# Nanobody variants against a gammaproteobacterial DUF7668 domain

The nanobody covered a set of strands and an adjoining acidic loop on its target, a DUF7668 domain-containing protein from Gammaproteobacteria. Its CDR3 loop lay mainly on the strands, and CDR2 mainly against the acidic loop. All structures and binding effects were computed, not measured.

Target sequence: MTVPIVKDEETQQPIPTIWRDTIVKIVDAIRFNNIDDFNAIPYVKGVSEKDAEGFQENIEDYGCRLTNLPDATWQSSTCQWMREYWDALIDLYTVEEGESDLALYLRVHEKGQKFEFEVMSIHVG

Starting nanobody: EVQLVESGGGLVKPGGSLRLSCAASGFDFSDYALAWFRQAPGKEREFVSAIGRVGRTYYADSVKGRFTISRDNAKNSLYLQMNSLRAEDTAVYYCAARSRWYPLGSFEDFGQYWGQGTLVTVSS

Predicted starting complex, target first:
């Protein structure tokens, strides 16, 4: 099933299918704490070492280890059009607990015919 | 209209128990993290306990082992079971809710929505 891109300021939408591969790569790079892999992902805004440390601290404070991002996340992860970009919230999964309260917060910007991804935080929602 | 309404407060002797409830209207708790805070006279409001969307619980050190937070999303309700109560637990207890969209910097900045509070007095 292909999930389309929707520009609707009033409703949340499922994560568009065309964003999903990039989001999986973002989670993998964070999961393995590999800033070089993160900064090599096409169309993803780079992060500093300090920002990457912040992501790891929030995961460590939660007390669990992330898994790879499973297909189950697409049933609950959501985005919303904010007039100039989308805010997106990706539910993260852990080895110890499975589904978790940790979420990856992204902003997605339309740049011509492409999408650029910006990691805003990893946080307990 | 979004509302949170606490109930279950009262006067109780040290060592006793109370169960607080918080009912929500105007929004669905299932997409929210929920928490209890308390404020004693002359003190700043302080974090007591939180429960995440998927059910993970968090407690202030002062209440661990004595208080139990729970939620029932079908009833749009949050609960706090308080056991082994002490005089220092005397406070107005507040229910708080936070959308999962907003990062939590610290528990003290938790609430987007707050209830009016329910008074718990622990006294001989």
């Amino acid at each position: 099933m292909t999930v389309p891109i929707v520009k609707d300021e009033e409703t949340q939408q499922p994560i568009p299918t065309i964003w999903r591969d990039t989001i999986v790569k973002i989670v993998d790079a964070i999961r393995f704490n590999n800033i070089d892999d993160f900064n090599a992902i096409p169309y993803v805004k780079g992060v500093s070492e300090k920002d990457a440390e912040g992501f790891q601290e929030n995961i460590e404070d939660y007390g669990c280890r992330l898994t790879n991002l499973p297909d189950a996340t697409w049933q609950s992860s959501t985005c919303q059009w904010m007039r100039e970009y989308w805010d997106a919230l990706i539910d993260l999964y852990t080895v110890e607990e499975g589904e978790s309260d940790l979420a990856l917060y992204l902003r997605v910007h339309e740049k011509g015919q492409k999408f650029e991804f910006e990691v805003m935080s990893i946080h307990v929602g | 209209e979004v509302q949170l309404v606490e109930s279950g407060g009262g006067l109780v002797k040290p060592g006793g128990s109370l169960r607080l409830s918080c009912a929500a209207s105007g929004f669905d708790f299932s997409d929210y993290a929920l928490a209890w805070f308390r404020q004693a006279p002359g003190k700043e409001r302080e974090f007591v306990s939180a429960i995440g969307r998927v059910g993970r619980t968090y407690y202030a050190d002062s209440v661990k082992g004595r208080f139990t937070i729970s939620r029932d999303n079908a009833k749009n309700s949050l609960y706090l079971q308080m056991n082994s109560l002490r005089a220092e637990d005397t406070a107005v207890y507040y229910c708080a809710a936070r959308s999962r969209w907003y990062p939590l910097g610290s528990f003290e900045d938790f609430g987007q929505y707050w209830g009016q509070g329910t008074l718990v007095t622990v006294s001989s």

Each trial mutated the working design, the best nanobody up to that point.

## 1. A33G/L104P

Ala33 grazed target Gly125, and Leu104 grazed target His123 and Val124. Computed binding was essentially unchanged, and neither mutation was kept. Pro104 rested against His123 and binder Arg98 hydrogen-bonded to the Val124 backbone, without evident net benefit.

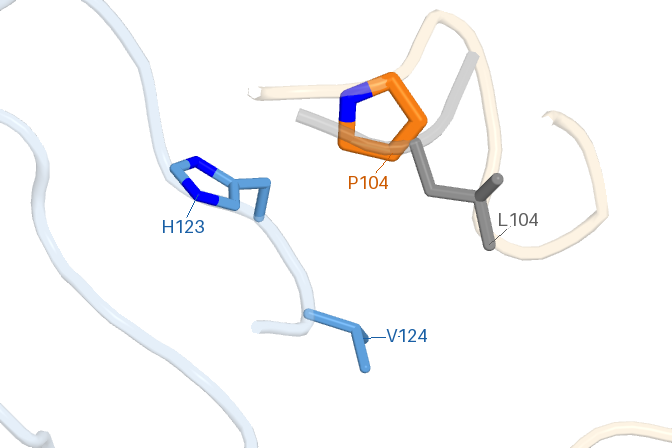
L104P beside target His123 and Val124, with the old side chain gray, the new one orange and target residues blue. Here and below, any dashes link polar atoms that lie close in one sampled model; the description keeps to bonds found in a majority of the models.

## 2. G52L

Gly52 in CDR2 made only glancing contact with target Asp101. Predicted affinity rose sharply, and leucine entered the working design. It packed against target Asp101 and Val124, whose backbone gained a hydrogen bond with that of binder Leu104. The larger side chain probably filled a gap between the acidic loop and the target's last strand.

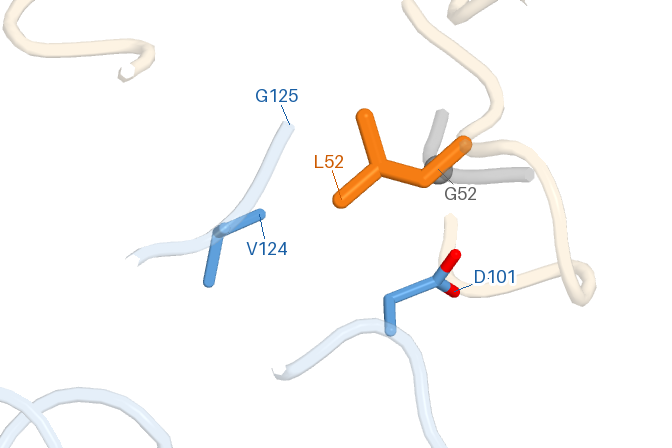
G52L with target Asp101, Val124 and Gly125.

## 3. G55N/R56T/P103G

The Gly55 backbone bonded to target Asp101, Arg56 engaged target Tyr62 and formed a salt bridge with Glu97, and Pro103 lay against target His123. The variant was predicted to bind more weakly. Thr56 hydrogen-bonded to Tyr62 and Asp101, but the salt bridge and the proline's packing were gone. Either loss could have contributed.

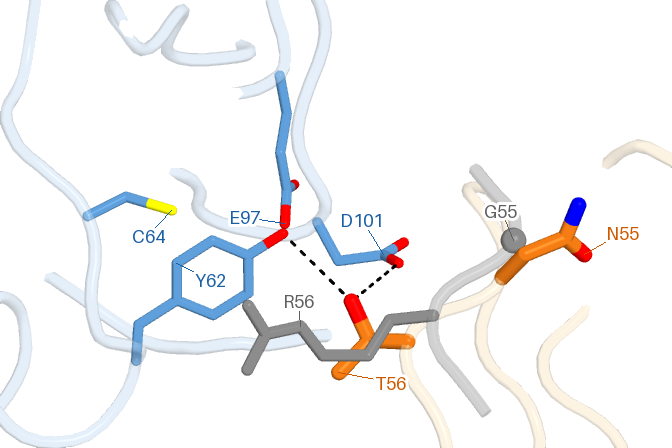
R56T and G55N near target Tyr62, Glu97 and Asp101.

## 4. L52A/R56W

Leu52 spanned target Asp101 and Val124, while Arg56 paired with target Glu97. Computed binding went down steeply. Ala52 no longer reached Val124, and Trp56 packed there and on target Tyr62 but could form no salt bridge. Aromatic bulk apparently did not make up for the combined losses.

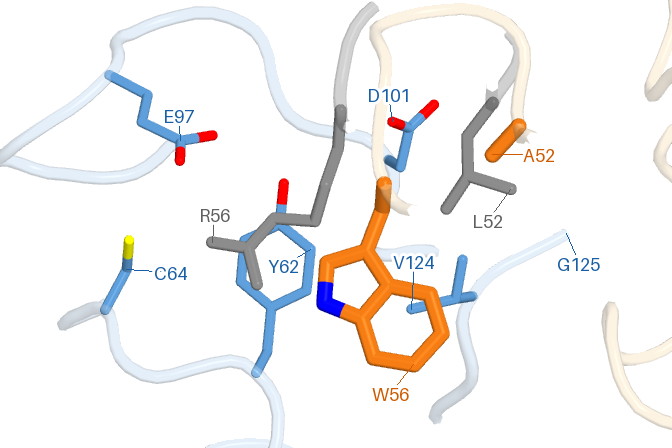
R56W and L52A among target Tyr62, Glu97, Asp101 and Val124.

## 5. V54R/R100G

Val54 lay along target Glu99, Ser100 and Asp101, and Arg100 contacted target Ser76, Leu89, Asp91 and His123. This variant was expected to be a much weaker binder. It could not be placed reliably on the target, so contacts offered no explanation.

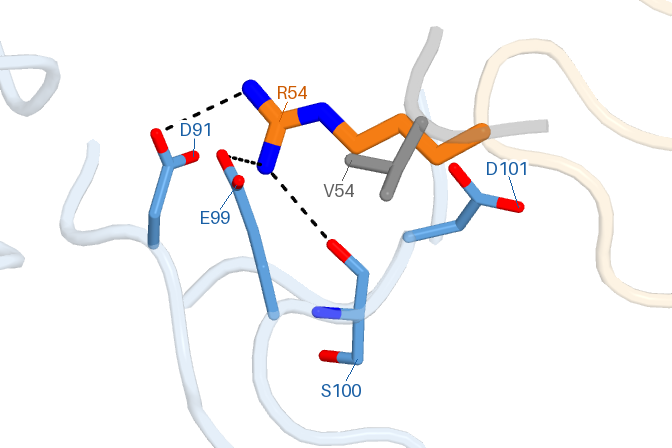
V54R with target Asp91, Glu99, Ser100 and Asp101.

## 6. L104S

Leu104 packed against target Val124, and their backbones shared a hydrogen bond. Predicted affinity fell. Serine preserved the bond but lost the packing, suggesting that nonpolar contact was useful in this arrangement of CDR3.

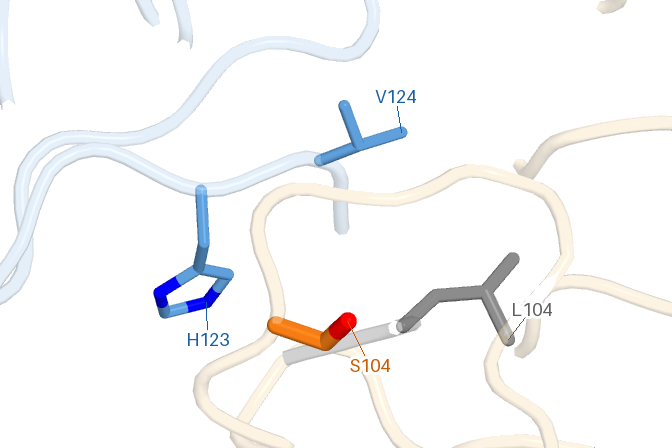
L104S beside target His123 and Val124.

## 7. V54Y/W101Y

Val54 touched the acidic loop, while Trp101 covered target Gln12, Thr78, Cys79, Asp87, Ala88, Leu89 and Tyr105. The pair was predicted to diminish binding greatly. Tyr54 added a hydrogen bond to target Asp91, and Tyr101 reached target Gln80 but left Thr78, Cys79, Ala88 and Tyr105. The smaller ring may have covered this patch poorly, although neither mutation was tested alone.

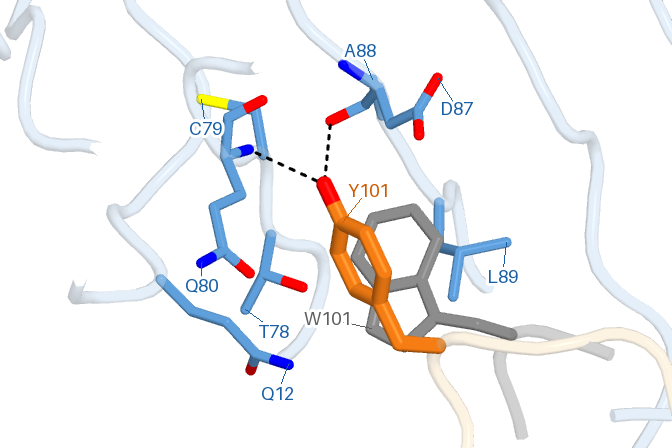
W101Y among target Gln12, Thr78, Gln80, Asp87 and Leu89.

## 8. R56K/L104I

Arg56 bonded to target Glu97 and the Tyr62 backbone, and Leu104 leaned on target Val124. Computed binding went down. Lys56 stayed against Tyr62 but made neither bond, while Ile104 shifted its packing to target Gly125. Positive charge alone may not replace arginine's reach and branched hydrogen-bonding tip, though the isoleucine could also have been responsible.

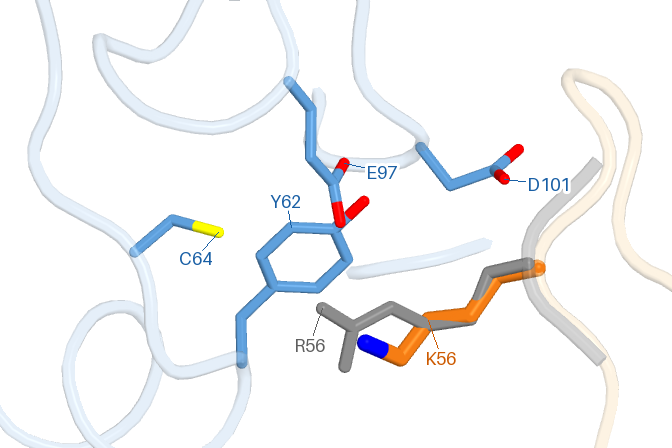
R56K near target Tyr62, Glu97 and Asp101.

## 9. V54H/R56F

Both Val54 and Arg56 contacted the acidic loop, and the arginine also lay on target Tyr62. Predicted affinity fell sharply. No dependable model of the complex emerged, leaving the cause unresolved.

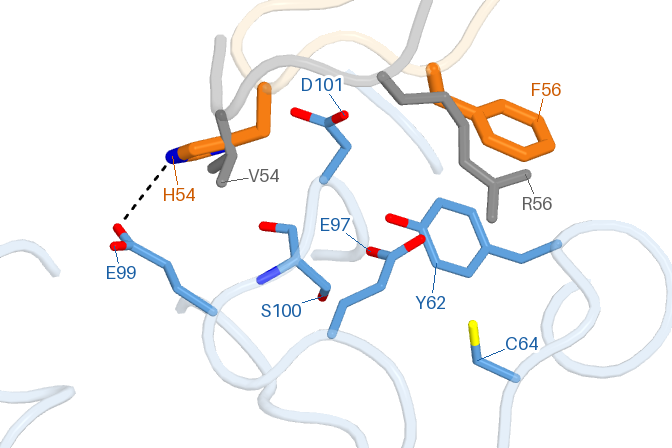
V54H and R56F with target Tyr62, Glu97, Glu99 and Asp101.

## 10. W101E

Trp101 spread across the target's strands around Thr78 and Leu89. With glutamate there, the nanobody was expected to be a weaker binder. Glu101 only hydrogen-bonded to target Gln12, and neighbouring CDR3 residues lost backbone bonds to target His123 and Val124. The broad indole ring probably both covered the surface and steadied the loop.

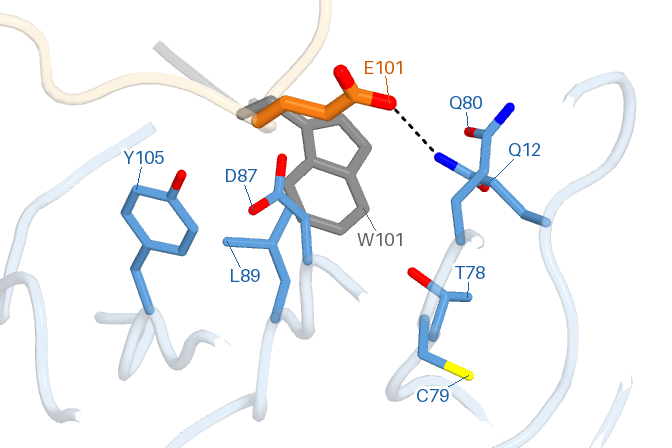
W101E among target Gln12, Thr78, Asp87, Leu89 and Tyr105.

## 11. R56F/R100K

Arg56 and Arg100 formed salt bridges with target Glu97 and Asp91, respectively. The variant was predicted to bind far more weakly. Its placement was too uncertain to assign contacts, although phenylalanine could not have preserved a salt bridge.

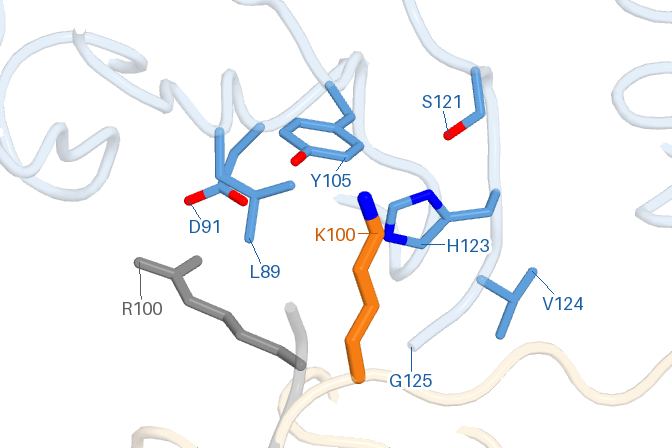
R100K, overlaid on the earlier design's pose, near target Leu89, Asp91 and His123.

## 12. L52Y/P103I

Leu52 sat against target Asp101 and Val124, and Pro103 against target His123. Together the mutations were predicted to boost binding, and both were carried forward. Tyr52 extended its packing to target Gly125, and Ile103 moved onto target Tyr105. This packing apparently outweighed the hydrogen bonds lost by binder Arg100 and Leu104, but the credit could not be divided.

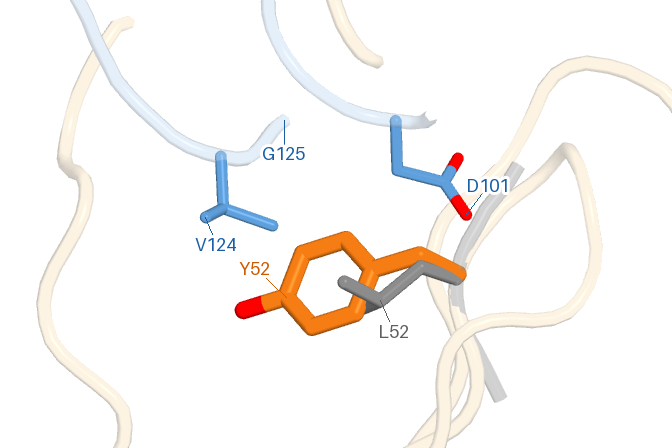
L52Y with target Asp101, Val124 and Gly125.

## 13. R100Y

In the new working design, Arg100 retained only its salt bridge to target Asp91. Computed binding dropped markedly. Tyr100 hydrogen-bonded to Asp91 and packed against target Leu89. A rigid, neutral ring may suit this acidic neighbourhood less well than a flexible, positive side chain.

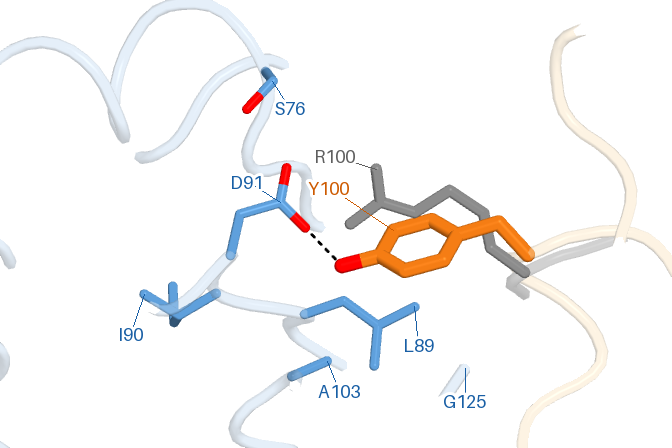
R100Y near target Ser76, Leu89 and Asp91.

## 14. R53N/R56F

Arg53 formed salt bridges with target Asp91 and Glu99, as Arg56 did with target Glu97. Predicted affinity fell a long way, and no reliable binding orientation was found. Removing positive charge opposite an acidic surface was a plausible but unconfirmed cause.

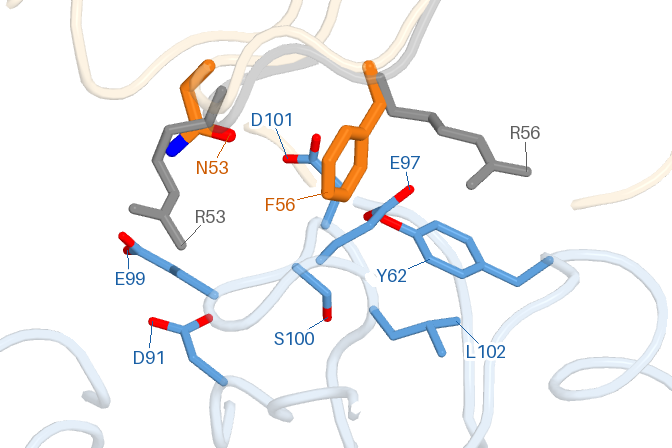
R56F and R53N, overlaid on the earlier design's pose, near target Tyr62, Asp91, Glu97 and Glu99.

## 15. D28T/R100K/L104S

Arg100 paired with target Asp91, whereas Asp28 in CDR1 and, by now, Leu104 made no consistent contact. The variant was predicted to bind more tightly and became the working design. Lys100 exchanged the salt bridge for packing on target Leu89 and a hydrogen bond to the target's Ser76 backbone. Thr28 stayed clear of the interface, and Ser104 only brushed it. Binder Arg53 and Arg98 gained bonds to the backbones of target Gly125 and Val124, respectively. Serine probably cost less than in trial 6 because the leucine's packing was already gone, but no mutation's effect was isolated.

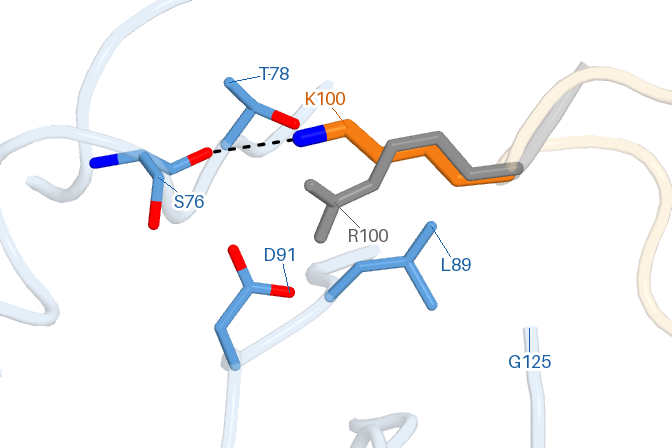
R100K among target Ser76, Thr78, Leu89, Asp91 and Gly125.

## Final design and target preferences

The best design came from trial 15 and carried D28T/G52Y/R100K/P103I/L104S. It was expected to be a much stronger binder than the starting nanobody.

Final sequence: EVQLVESGGGLVKPGGSLRLSCAASGFTFSDYALAWFRQAPGKEREFVSAIYRVGRTYYADSVKGRFTISRDNAKNSLYLQMNSLRAEDTAVYYCAARSKWYISGSFEDFGQYWGQGTLVTVSS

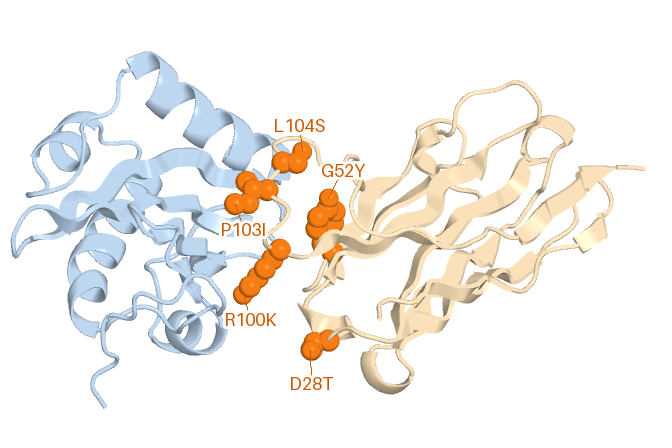
The final complex, with the target pale blue, the binder pale orange and side chains that differ from the start as orange spheres.

In CDR2, the predictions favored a large side chain at position 52, leucine or tyrosine, packed against target Asp101 and Val124. They also favored keeping Arg53 and Arg56 opposite target Asp91 and Glu97, with compact Val54 along the acidic loop, although these positions were changed only alongside others.

In CDR3, they favored tryptophan at 101 across the strands and a flexible, positive residue at 100. Isoleucine at 103 suited target Leu89 and Tyr105 in the company of binder Tyr52, and leucine at 104 appeared useful only while it packed against the target. The predictions argued against shrinking residue 52, replacing the CDR2 arginines or Trp101, and putting tyrosine at 100.